# Reading a nanobody's interface with ZapA, mutation by mutation

The target is the bacterial cell division protein ZapA: MAQVMLDIGGRPHAVACRDGEESRVRMLGAMLAERWPVADRAAGGLSAERAMLFVALMLADDLDEAAHRPPEGAAVSEIALTRIADRLEGLAQALEQSPLEQSPPSA

The starting binder is a nanobody: QWQLVESGGGLVQAGGSLRLSCTASGFTVSKHVTGWYRQTAGNEREWVAFIDTDGVTYYADSVKGRFTISRDNAKNTVYLQMNSLKPEDTAVYYCAAYEDGSLDPSWGQGTPVTVSS

The two are predicted to dock like this:
């Protein structure tokens, strides 16, 4: 068992984690800290609890948007599909001429 | 039961240095986030520096570059090296350590530091 300190909005938060997960937990904490200035302003600078609520809402909004975003690989898949289509077109041309007379590779 | 005992506080002139020590008993300092808070008269305690279980350190903006936290696991002790001290560093310094799952730290008795101009 490990512990890390998260500095969010100038406030310390000790968080327990599994050994080896310290860097990941720090990265997650940085995502909270990044949103804190906007959230604190929205809370009027009056309540850390309300500011953290707004951080949570900002993350929930991001999560909801990510659930509806098309996969990033769509463009890469299109390029891959074009390459596959070109290869299939070439194979079709070769088969139409004389597919049974292809020479084996010489050793 | 956890105990934290601070020492090393005192009177020092501005620009000087002090090294605070916090010796723990009842737990192993390397297994918990440990560090330092300070409190000035009429104000809430504010965090100063912490060291994680894997040795990563954190500092409040007001002390970055002047203070260094370290840990000696063989002595079960955490240190705060305070350099380039300013009158605004005058406070009671408290050692703090966090139990598993606790939101609030366990505290030492505090050691006063006075920085005169």
């Amino acid at each position: 068992m490990a512990q890390v300190m998260l500095d969010i909005g100038g406030r310390p938060h000790a968080v327990a984690c599994r050994d080896g997960e310290e860097s990941r937990v720090r990265m997650l904490g940085a995502m909270l800290a990044e949103r804190w200035p906007v959230a604190d302003r929205a809370a009027g600078g009056l309540s850390a609890e309300r500011a953290m609520l707004f951080v949570a809402l900002m993350l929930a909004d991001d999560l909801d948007e990510a659930a509806h975003r098309p996969p990033e690989g769509a463009a890469v898949s299109e390029i891959a599909l074009t390459r596959i289509a070109d290869r299939l077109e070439g194979l079709a041309q070769a088969l139409e001429q004389s597919p049974l007379e292809q020479s084996p590779p010489s050793a | 039961q956890w105990q934290l005992v601070e020492s090393g506080g005192g009177l020092v002139q501005a620009g000087g240095s002090l090294r605070l020590s916090c010796t723990a008993s009842g737990f192993t300092v390397s297994k918990h986030v440990t560090g330092w808070y300070r409190q000035t008269a009429g104000n809430e305690r504010e965090w100063v520096a912490f060291i994680d279980t894997d040795g990563v350190t954190y500092y409040a903006d007001s002390v970055k570059g002047r203070f260094t936290i370290s840990r000696d696991n063989a002595k079960n002790t955490v240190y705060l090296q305070m350099n380039s001290l300013k009158p605004e560093d005058t406070a009671v310094y408290y050692c703090a350590a966090y139990e598993d799952g606790s939101l609030d730290p366990s505290w030492g008795q505090g050691t006063p530091v006075t920085v005169s101009s």

The site centres on ZapA's strand from Ala2 to Asp7, with Pro12, Ala14 and Ala16 on another strand and Glu22 and Arg26 on a helix. The nanobody meets it with all three binding loops (CDR1 to CDR3) and its framework residue Trp47.

Every structure and binding effect here is computed, not measured. Mutations are always in the binder, and numbering runs sequentially along each chain, without an antibody scheme. Each trial modifies the best design so far, called the reference.

## Trial 1

Tyrosine goes in place of Phe50, phenylalanine in place of Tyr58 and arginine in place of Tyr98. All three originals touch ZapA's Met5, and both tyrosines make hydrogen bonds to the target. The prediction flags this variant as probably far looser than the reference. No reliable bound model emerges, so the cause stays open.

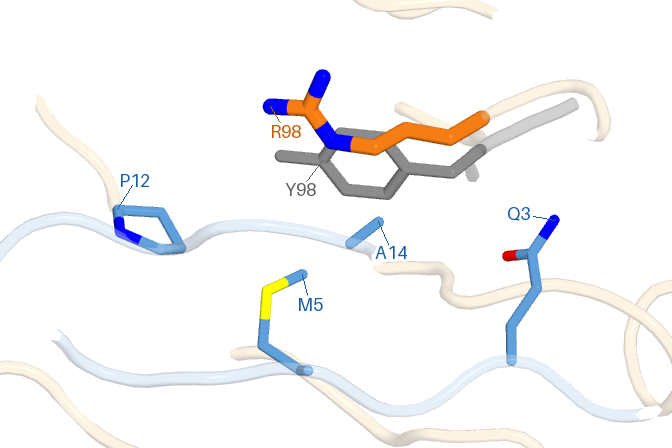
Arginine (orange) in place of Tyr98 (gray), with ZapA's Gln3, Met5, Pro12 and Ala14 in blue. Only one of the repeated predictions is pictured each time, with dashes for its possible hydrogen bonds; the discussion ignores those that don't recur across predictions.

## Trial 2

CDR3 takes tyrosine in place of Asp100, which hydrogen-bonds to ZapA's Gln3. The predicted verdict is improved binding, and this becomes the reference. The ring rests against ZapA's Met1, Gln3 and Ala16, suggesting that broad packing outweighs one polar bond here.

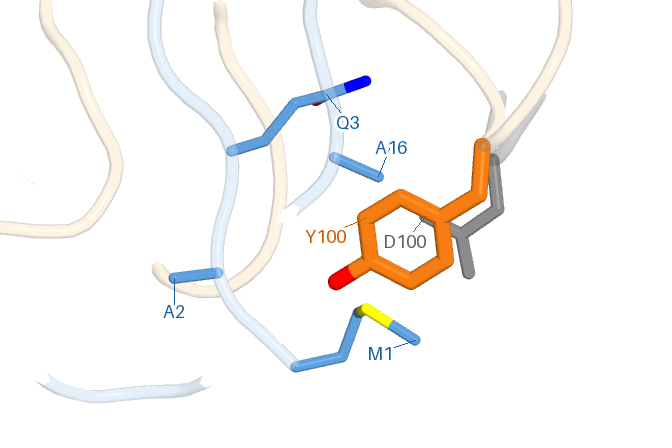
Tyrosine in place of Asp100, beside ZapA's Met1, Gln3 and Ala16.

## Trial 3

Glycine goes in place of Val56, threonine in place of Tyr58 and isoleucine in place of Tyr100. On ZapA, the valine touches Arg26, the first tyrosine bonds to Arg26 and the Met5 backbone, and the second covers Met1, Gln3 and Ala16.

The variant is predicted to engage ZapA more strongly and becomes the reference. All three positions lose contact, though binder Trp47 gains ZapA's Asp7. The contacts do not readily explain the gain.

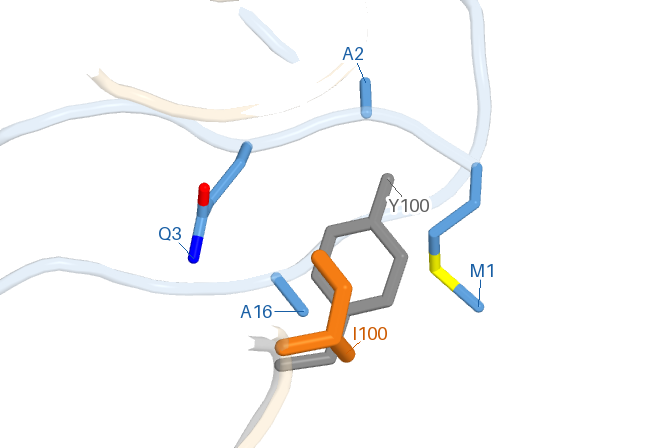
Isoleucine in place of Tyr100, beside ZapA's Met1, Gln3 and Ala16.

## Trial 4

Isoleucine goes in place of Val33, alanine in place of Phe50 and lysine in place of Asp54. On ZapA, the originals respectively meet Gln3 through Met5, Met5 and Pro12, and Glu22 and Arg26. The computed result is a large loss, with no dependable pose. Lysine may repel ZapA's Arg26, but its effect is not isolated.

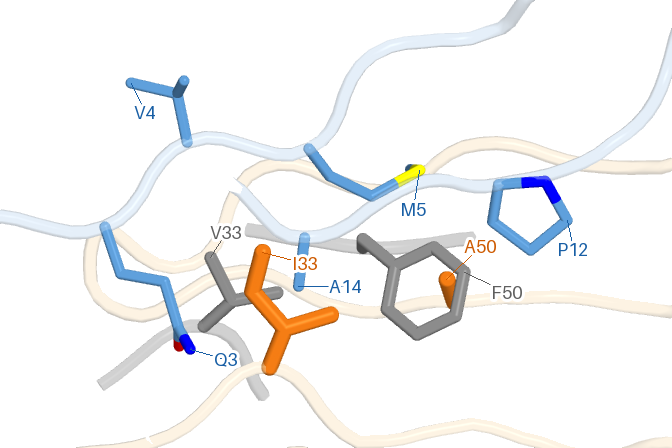
Isoleucine and alanine in place of Val33 and Phe50, near ZapA's Gln3, Val4, Met5 and Pro12.

## Trial 5

CDR2 takes tyrosine in place of Asp54, which forms a salt bridge with ZapA's Arg26 while sitting near its negative Glu22. With this mutation, the target is expected to be held far more weakly. The bound arrangement is uncertain, but losing the bridge and adding bulk could both hurt.

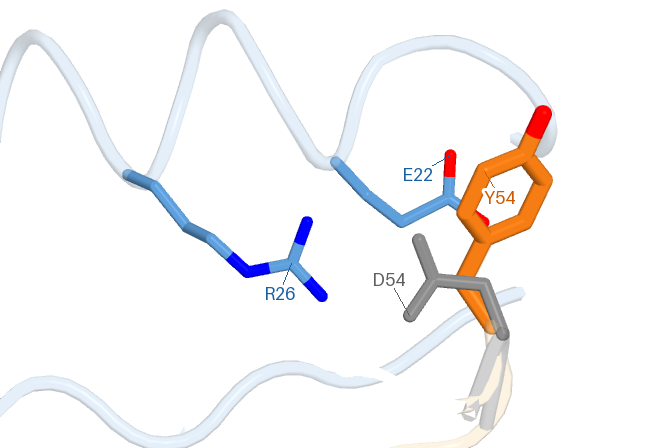
Tyrosine in place of Asp54, laid onto the earlier design's pose beside ZapA's Glu22 and Arg26.

## Trial 6

Glutamate goes in place of Asp52, which touches ZapA's Val4, bonds to its Met5 backbone and pairs with its Arg26. Modelling marks this as probably far looser. Those contacts all survive and so do not explain the loss; perhaps the longer side chain keeps them only under strain.

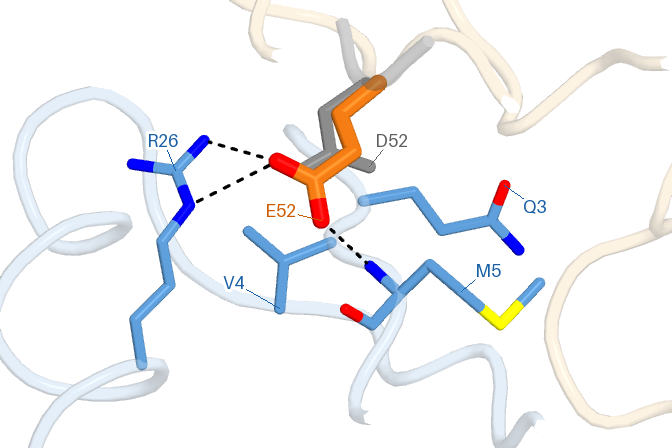
Glutamate in place of Asp52, beside ZapA's Val4, Met5 and Arg26.

## Trial 7

Histidine goes in place of Ile100, which lies against ZapA's Gln3. Predicted binding is about steady, and the reference stays. Histidine also reaches ZapA's Met1, apparently to little net benefit.

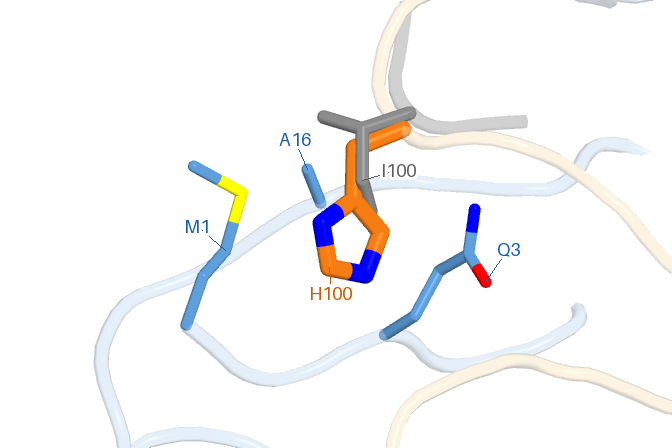
Histidine in place of Ile100, beside ZapA's Met1, Gln3 and Ala16.

## Trial 8

Glutamine goes in place of Lys31, tryptophan in place of Thr53 and glycine in place of Asp54. The lysine grazes ZapA's Gln3, the threonine bonds to that residue's backbone, and the aspartate pairs with ZapA's Arg26. The variant is predicted to engage far less strongly, and cannot be placed reliably. Crowding by tryptophan and the missing charge are both plausible causes.

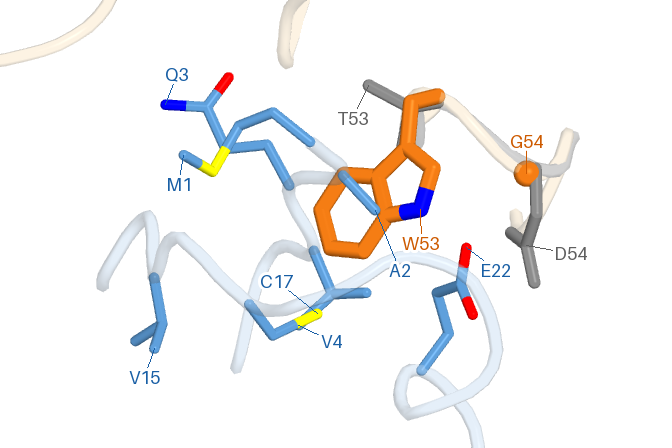
Tryptophan and glycine in place of Thr53 and Asp54, laid onto the earlier design's pose near ZapA's Ala2, Gln3 and Glu22.

## Trial 9

Isoleucine goes in place of Thr58, which only brushes ZapA's Met5 and Asp7, and tyrosine in place of Ile100, which touches its Gln3. The computed result is a gain, and both mutations enter the reference.

Ile58 packs against ZapA's Met5, Tyr100 adds packing and a hydrogen bond to the backbone of ZapA's Met1, and binder Thr53 gains a bond to ZapA's Glu22. Isoleucine plausibly suits the greasy methionine, though either mutation could drive the gain.

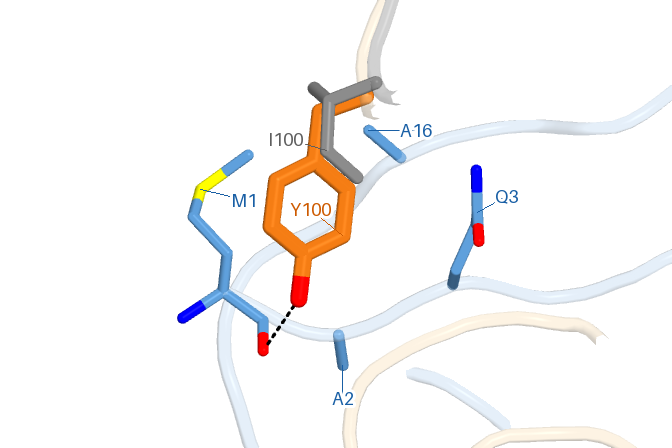
Tyrosine in place of Ile100, beside ZapA's Met1, Gln3 and Ala16.

## Trial 10

Glycine alone goes in place of Asp54, the partner of ZapA's Arg26. Should it be adopted, a weaker hold is predicted. The salt bridge disappears, as does binder Asp52's bond to ZapA's Met5 backbone. Since glycine adds no bulk, the aspartate itself seems useful, despite the like charge nearby.

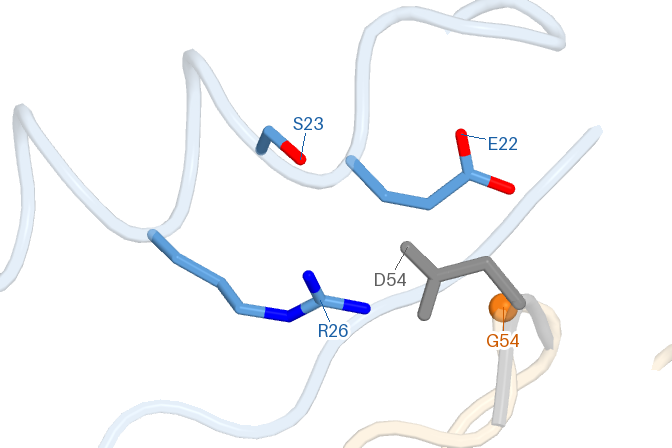
Glycine in place of Asp54, beside ZapA's Glu22, Ser23 and Arg26.

## Trial 11

Tyrosine goes in place of Asp54, tryptophan in place of Gly56 and lysine in place of Ile58. The first two originals face ZapA's Arg26, the third its Met5. The prediction flags the trio as probably far looser. No trustworthy pose results, though added bulk and a more positive loop could both sit badly beside an arginine.

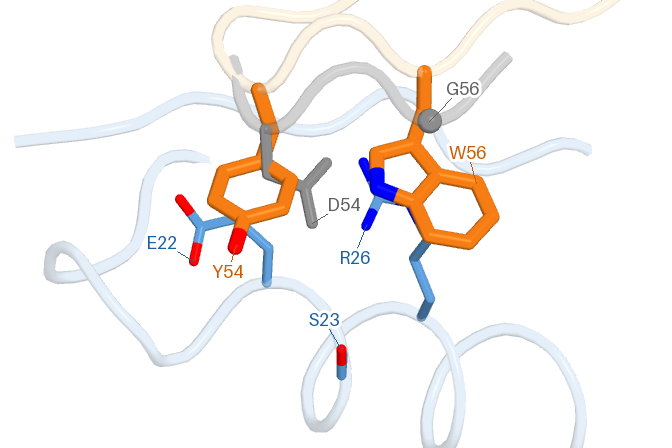
Tyrosine and tryptophan in place of Asp54 and Gly56, near ZapA's Glu22, Ser23 and Arg26.

## Trial 12

CDR1 takes glycine in place of Val33, which nestles against ZapA's Gln3, Val4 and Met5. The computed verdict is worsened binding. The backbone bond to ZapA's Gln3 remains but the packing goes, suggesting that valine's small hydrophobic side chain matters.

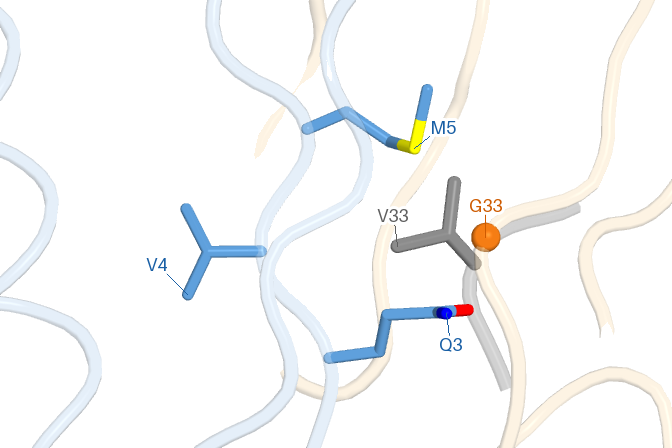
Glycine in place of Val33, beside ZapA's Gln3, Val4 and Met5.

## Trial 13

Serine goes in place of Thr53, lysine in place of Gly56 and phenylalanine in place of Tyr100. On ZapA, the threonine bonds to Gln3 and Glu22, the glycine skims Arg26, and the tyrosine bonds to Met1. The variant engages less strongly in the prediction. The bonds to ZapA's Glu22 and Met1 vanish, and lysine lies against its positive Arg26; any of these could contribute.

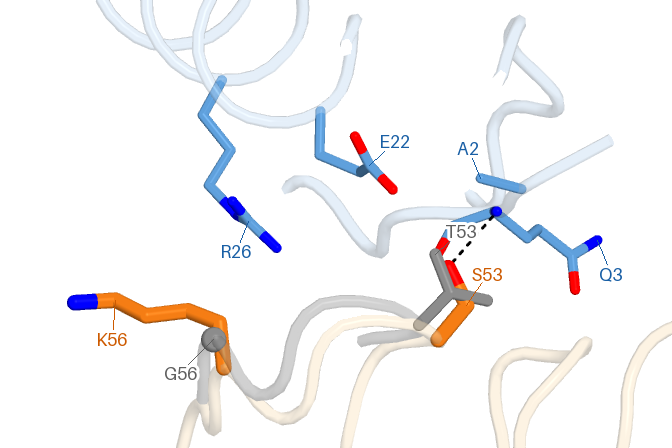
Serine and lysine in place of Thr53 and Gly56, near ZapA's Ala2, Gln3, Glu22 and Arg26.

## Trial 14

Glycine goes in place of Asp54 and isoleucine in place of Tyr100, the partners of ZapA's Arg26 and Met1 respectively. The modelled result is a loss. The salt bridge goes, along with bonds to ZapA's backbone at Met1 and Met5. Given trial 10, glycine alone might account for it.

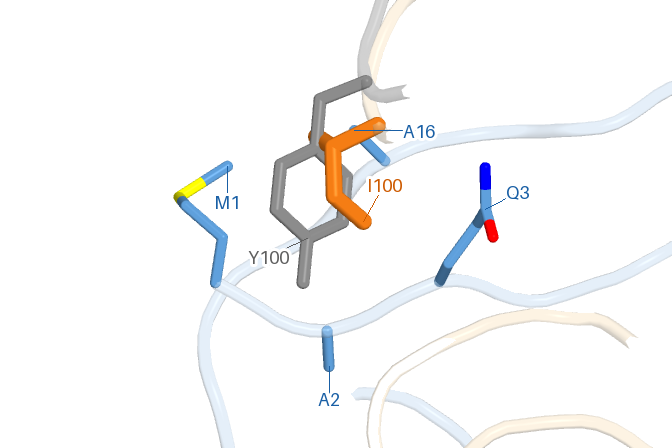
Isoleucine in place of Tyr100, with ZapA's Met1, Ala2, Gln3 and Ala16.

## Trial 15

Tryptophan goes in place of Ile58 and histidine in place of Tyr98. Both originals touch ZapA's Met5, and the tyrosine also reaches its Ala14. With this pair, the expected hold is far weaker. There is no convincing pose, so disturbed packing around the methionine is only a guess.

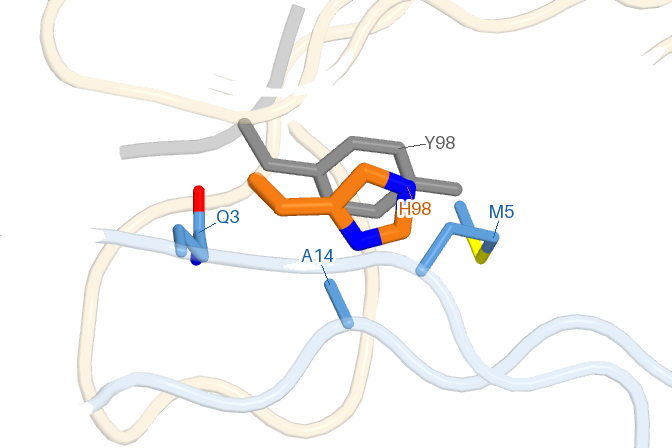
Histidine in place of Tyr98, beside ZapA's Gln3, Met5 and Ala14.

## Trial 16

Glutamate goes in place of Asp52 on the current reference, where the aspartate still meets ZapA's Val4, Met5 and Arg26. Modelling flags it as probably looser. Those contacts persist, but binder Thr53 and Tyr100 lose their bonds to ZapA's Glu22 and Met1. The extra carbon may nudge the interface out of alignment.

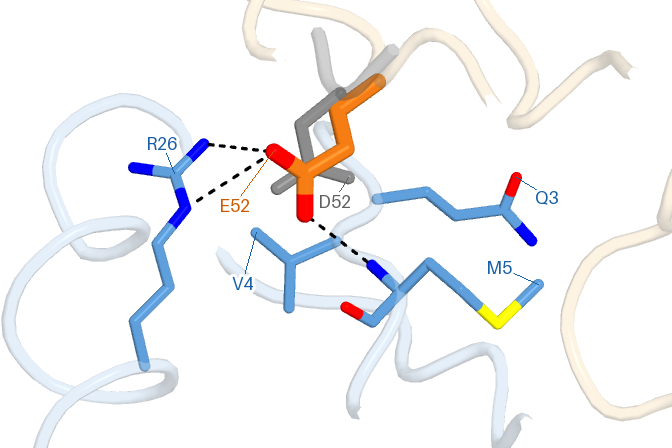
Glutamate in place of Asp52, with ZapA's Gln3, Val4, Met5 and Arg26.

## Trial 17

Asparagine goes in place of Ile58, which touches ZapA's Met5, and glutamine in place of Tyr100, which covers its Met1 and Gln3. The predicted verdict is much worse binding. Asparagine trades packing for a bond to ZapA's Met5 backbone, and glutamine keeps only its Met1 contact. Polar amides seem poor substitutes for the lost packing, though neither is tested alone.

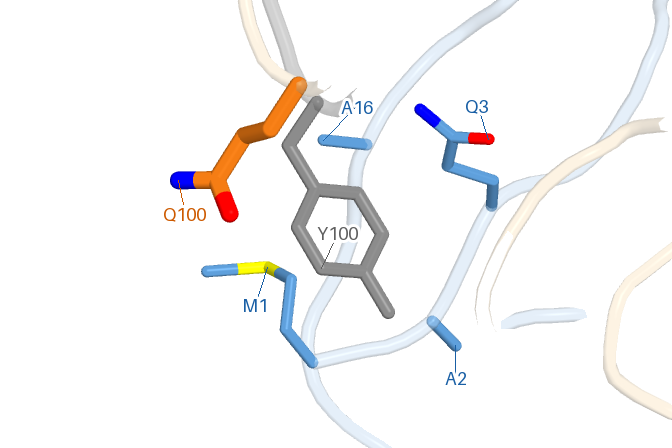
Glutamine in place of Tyr100, beside ZapA's Met1, Gln3 and Ala16.

## Trial 18

Tyrosine, the starting residue, goes in place of Ile58 against ZapA's Met5. This variant is predicted to engage far less strongly. Tyrosine keeps that contact and adds a bond to ZapA's Arg26, while binder Thr53 loses its bond to ZapA's Glu22. The ring may be too bulky, which could also help explain trial 3.

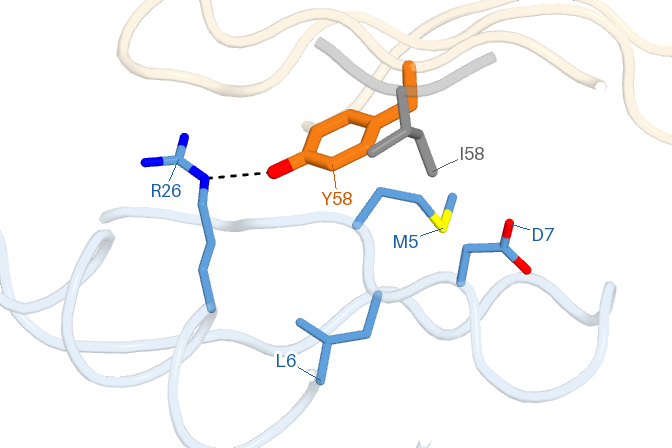
Tyrosine in place of Ile58, beside ZapA's Met5, Leu6, Asp7 and Arg26.

## Trial 19

Proline goes in place of Tyr98, which covers ZapA's Met5 and Ala14 and bonds through its own backbone to ZapA's Gln3. Should it be adopted, a far weaker hold is predicted. Of those contacts, only Met5 remains, and binder Tyr100 loses its bond to ZapA's Met1. Proline lacks a backbone NH and may also distort the loop.

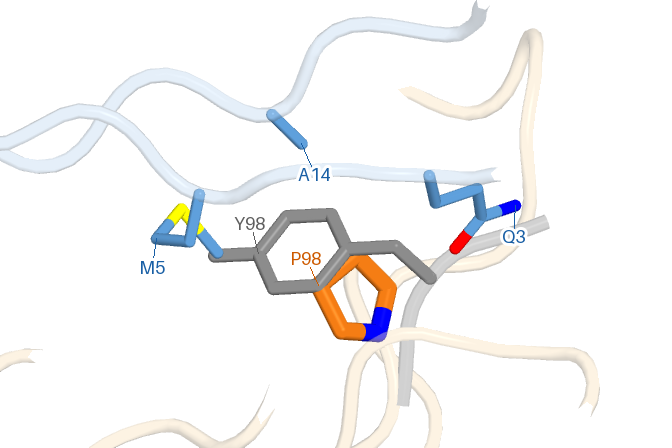
Proline in place of Tyr98, beside ZapA's Gln3, Met5 and Ala14.

## What ZapA wants from a binder

The best design comes from trial 9: QWQLVESGGGLVQAGGSLRLSCTASGFTVSKHVTGWYRQTAGNEREWVAFIDTDGGTIYADSVKGRFTISRDNAKNTVYLQMNSLKPEDTAVYYCAAYEYGSLDPSWGQGTPVTVSS

It carries glycine in place of Val56, isoleucine in place of Tyr58 and tyrosine in place of Asp100. Its interface is confidently modelled, and its predicted binding is far better than the start's.

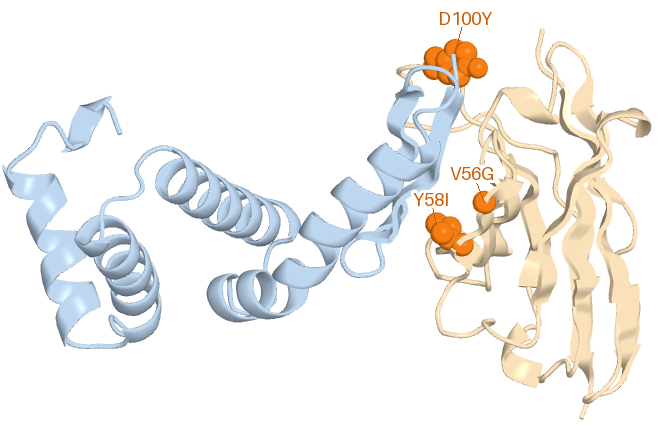
The final complex, with ZapA pale blue, the binder pale orange and side chains that differ from the start as orange spheres.

The predictions favor hydrophobic packing around ZapA's Met5, supplied by binder Val33, Phe50, Ile58 and Tyr98, with isoleucine much preferred to tyrosine at 58. They favor keeping the backbone bonds from binder positions 33, 53 and 98 to ZapA's Gln3, and short acidic side chains at 52 and 54 facing its Arg26. At binder position 100, tyrosine beats aspartate, though its edge over isoleucine is not isolated. Support for binder Phe50, Thr53 and Gly56 comes only from combined mutations.

The predictions argue against lengthening binder Asp52, removing Asp54's charge, stripping Val33's side chain or putting proline at 98. They also caution against choosing a residue for an extra hydrogen bond alone, since fit appears to matter more at position 58.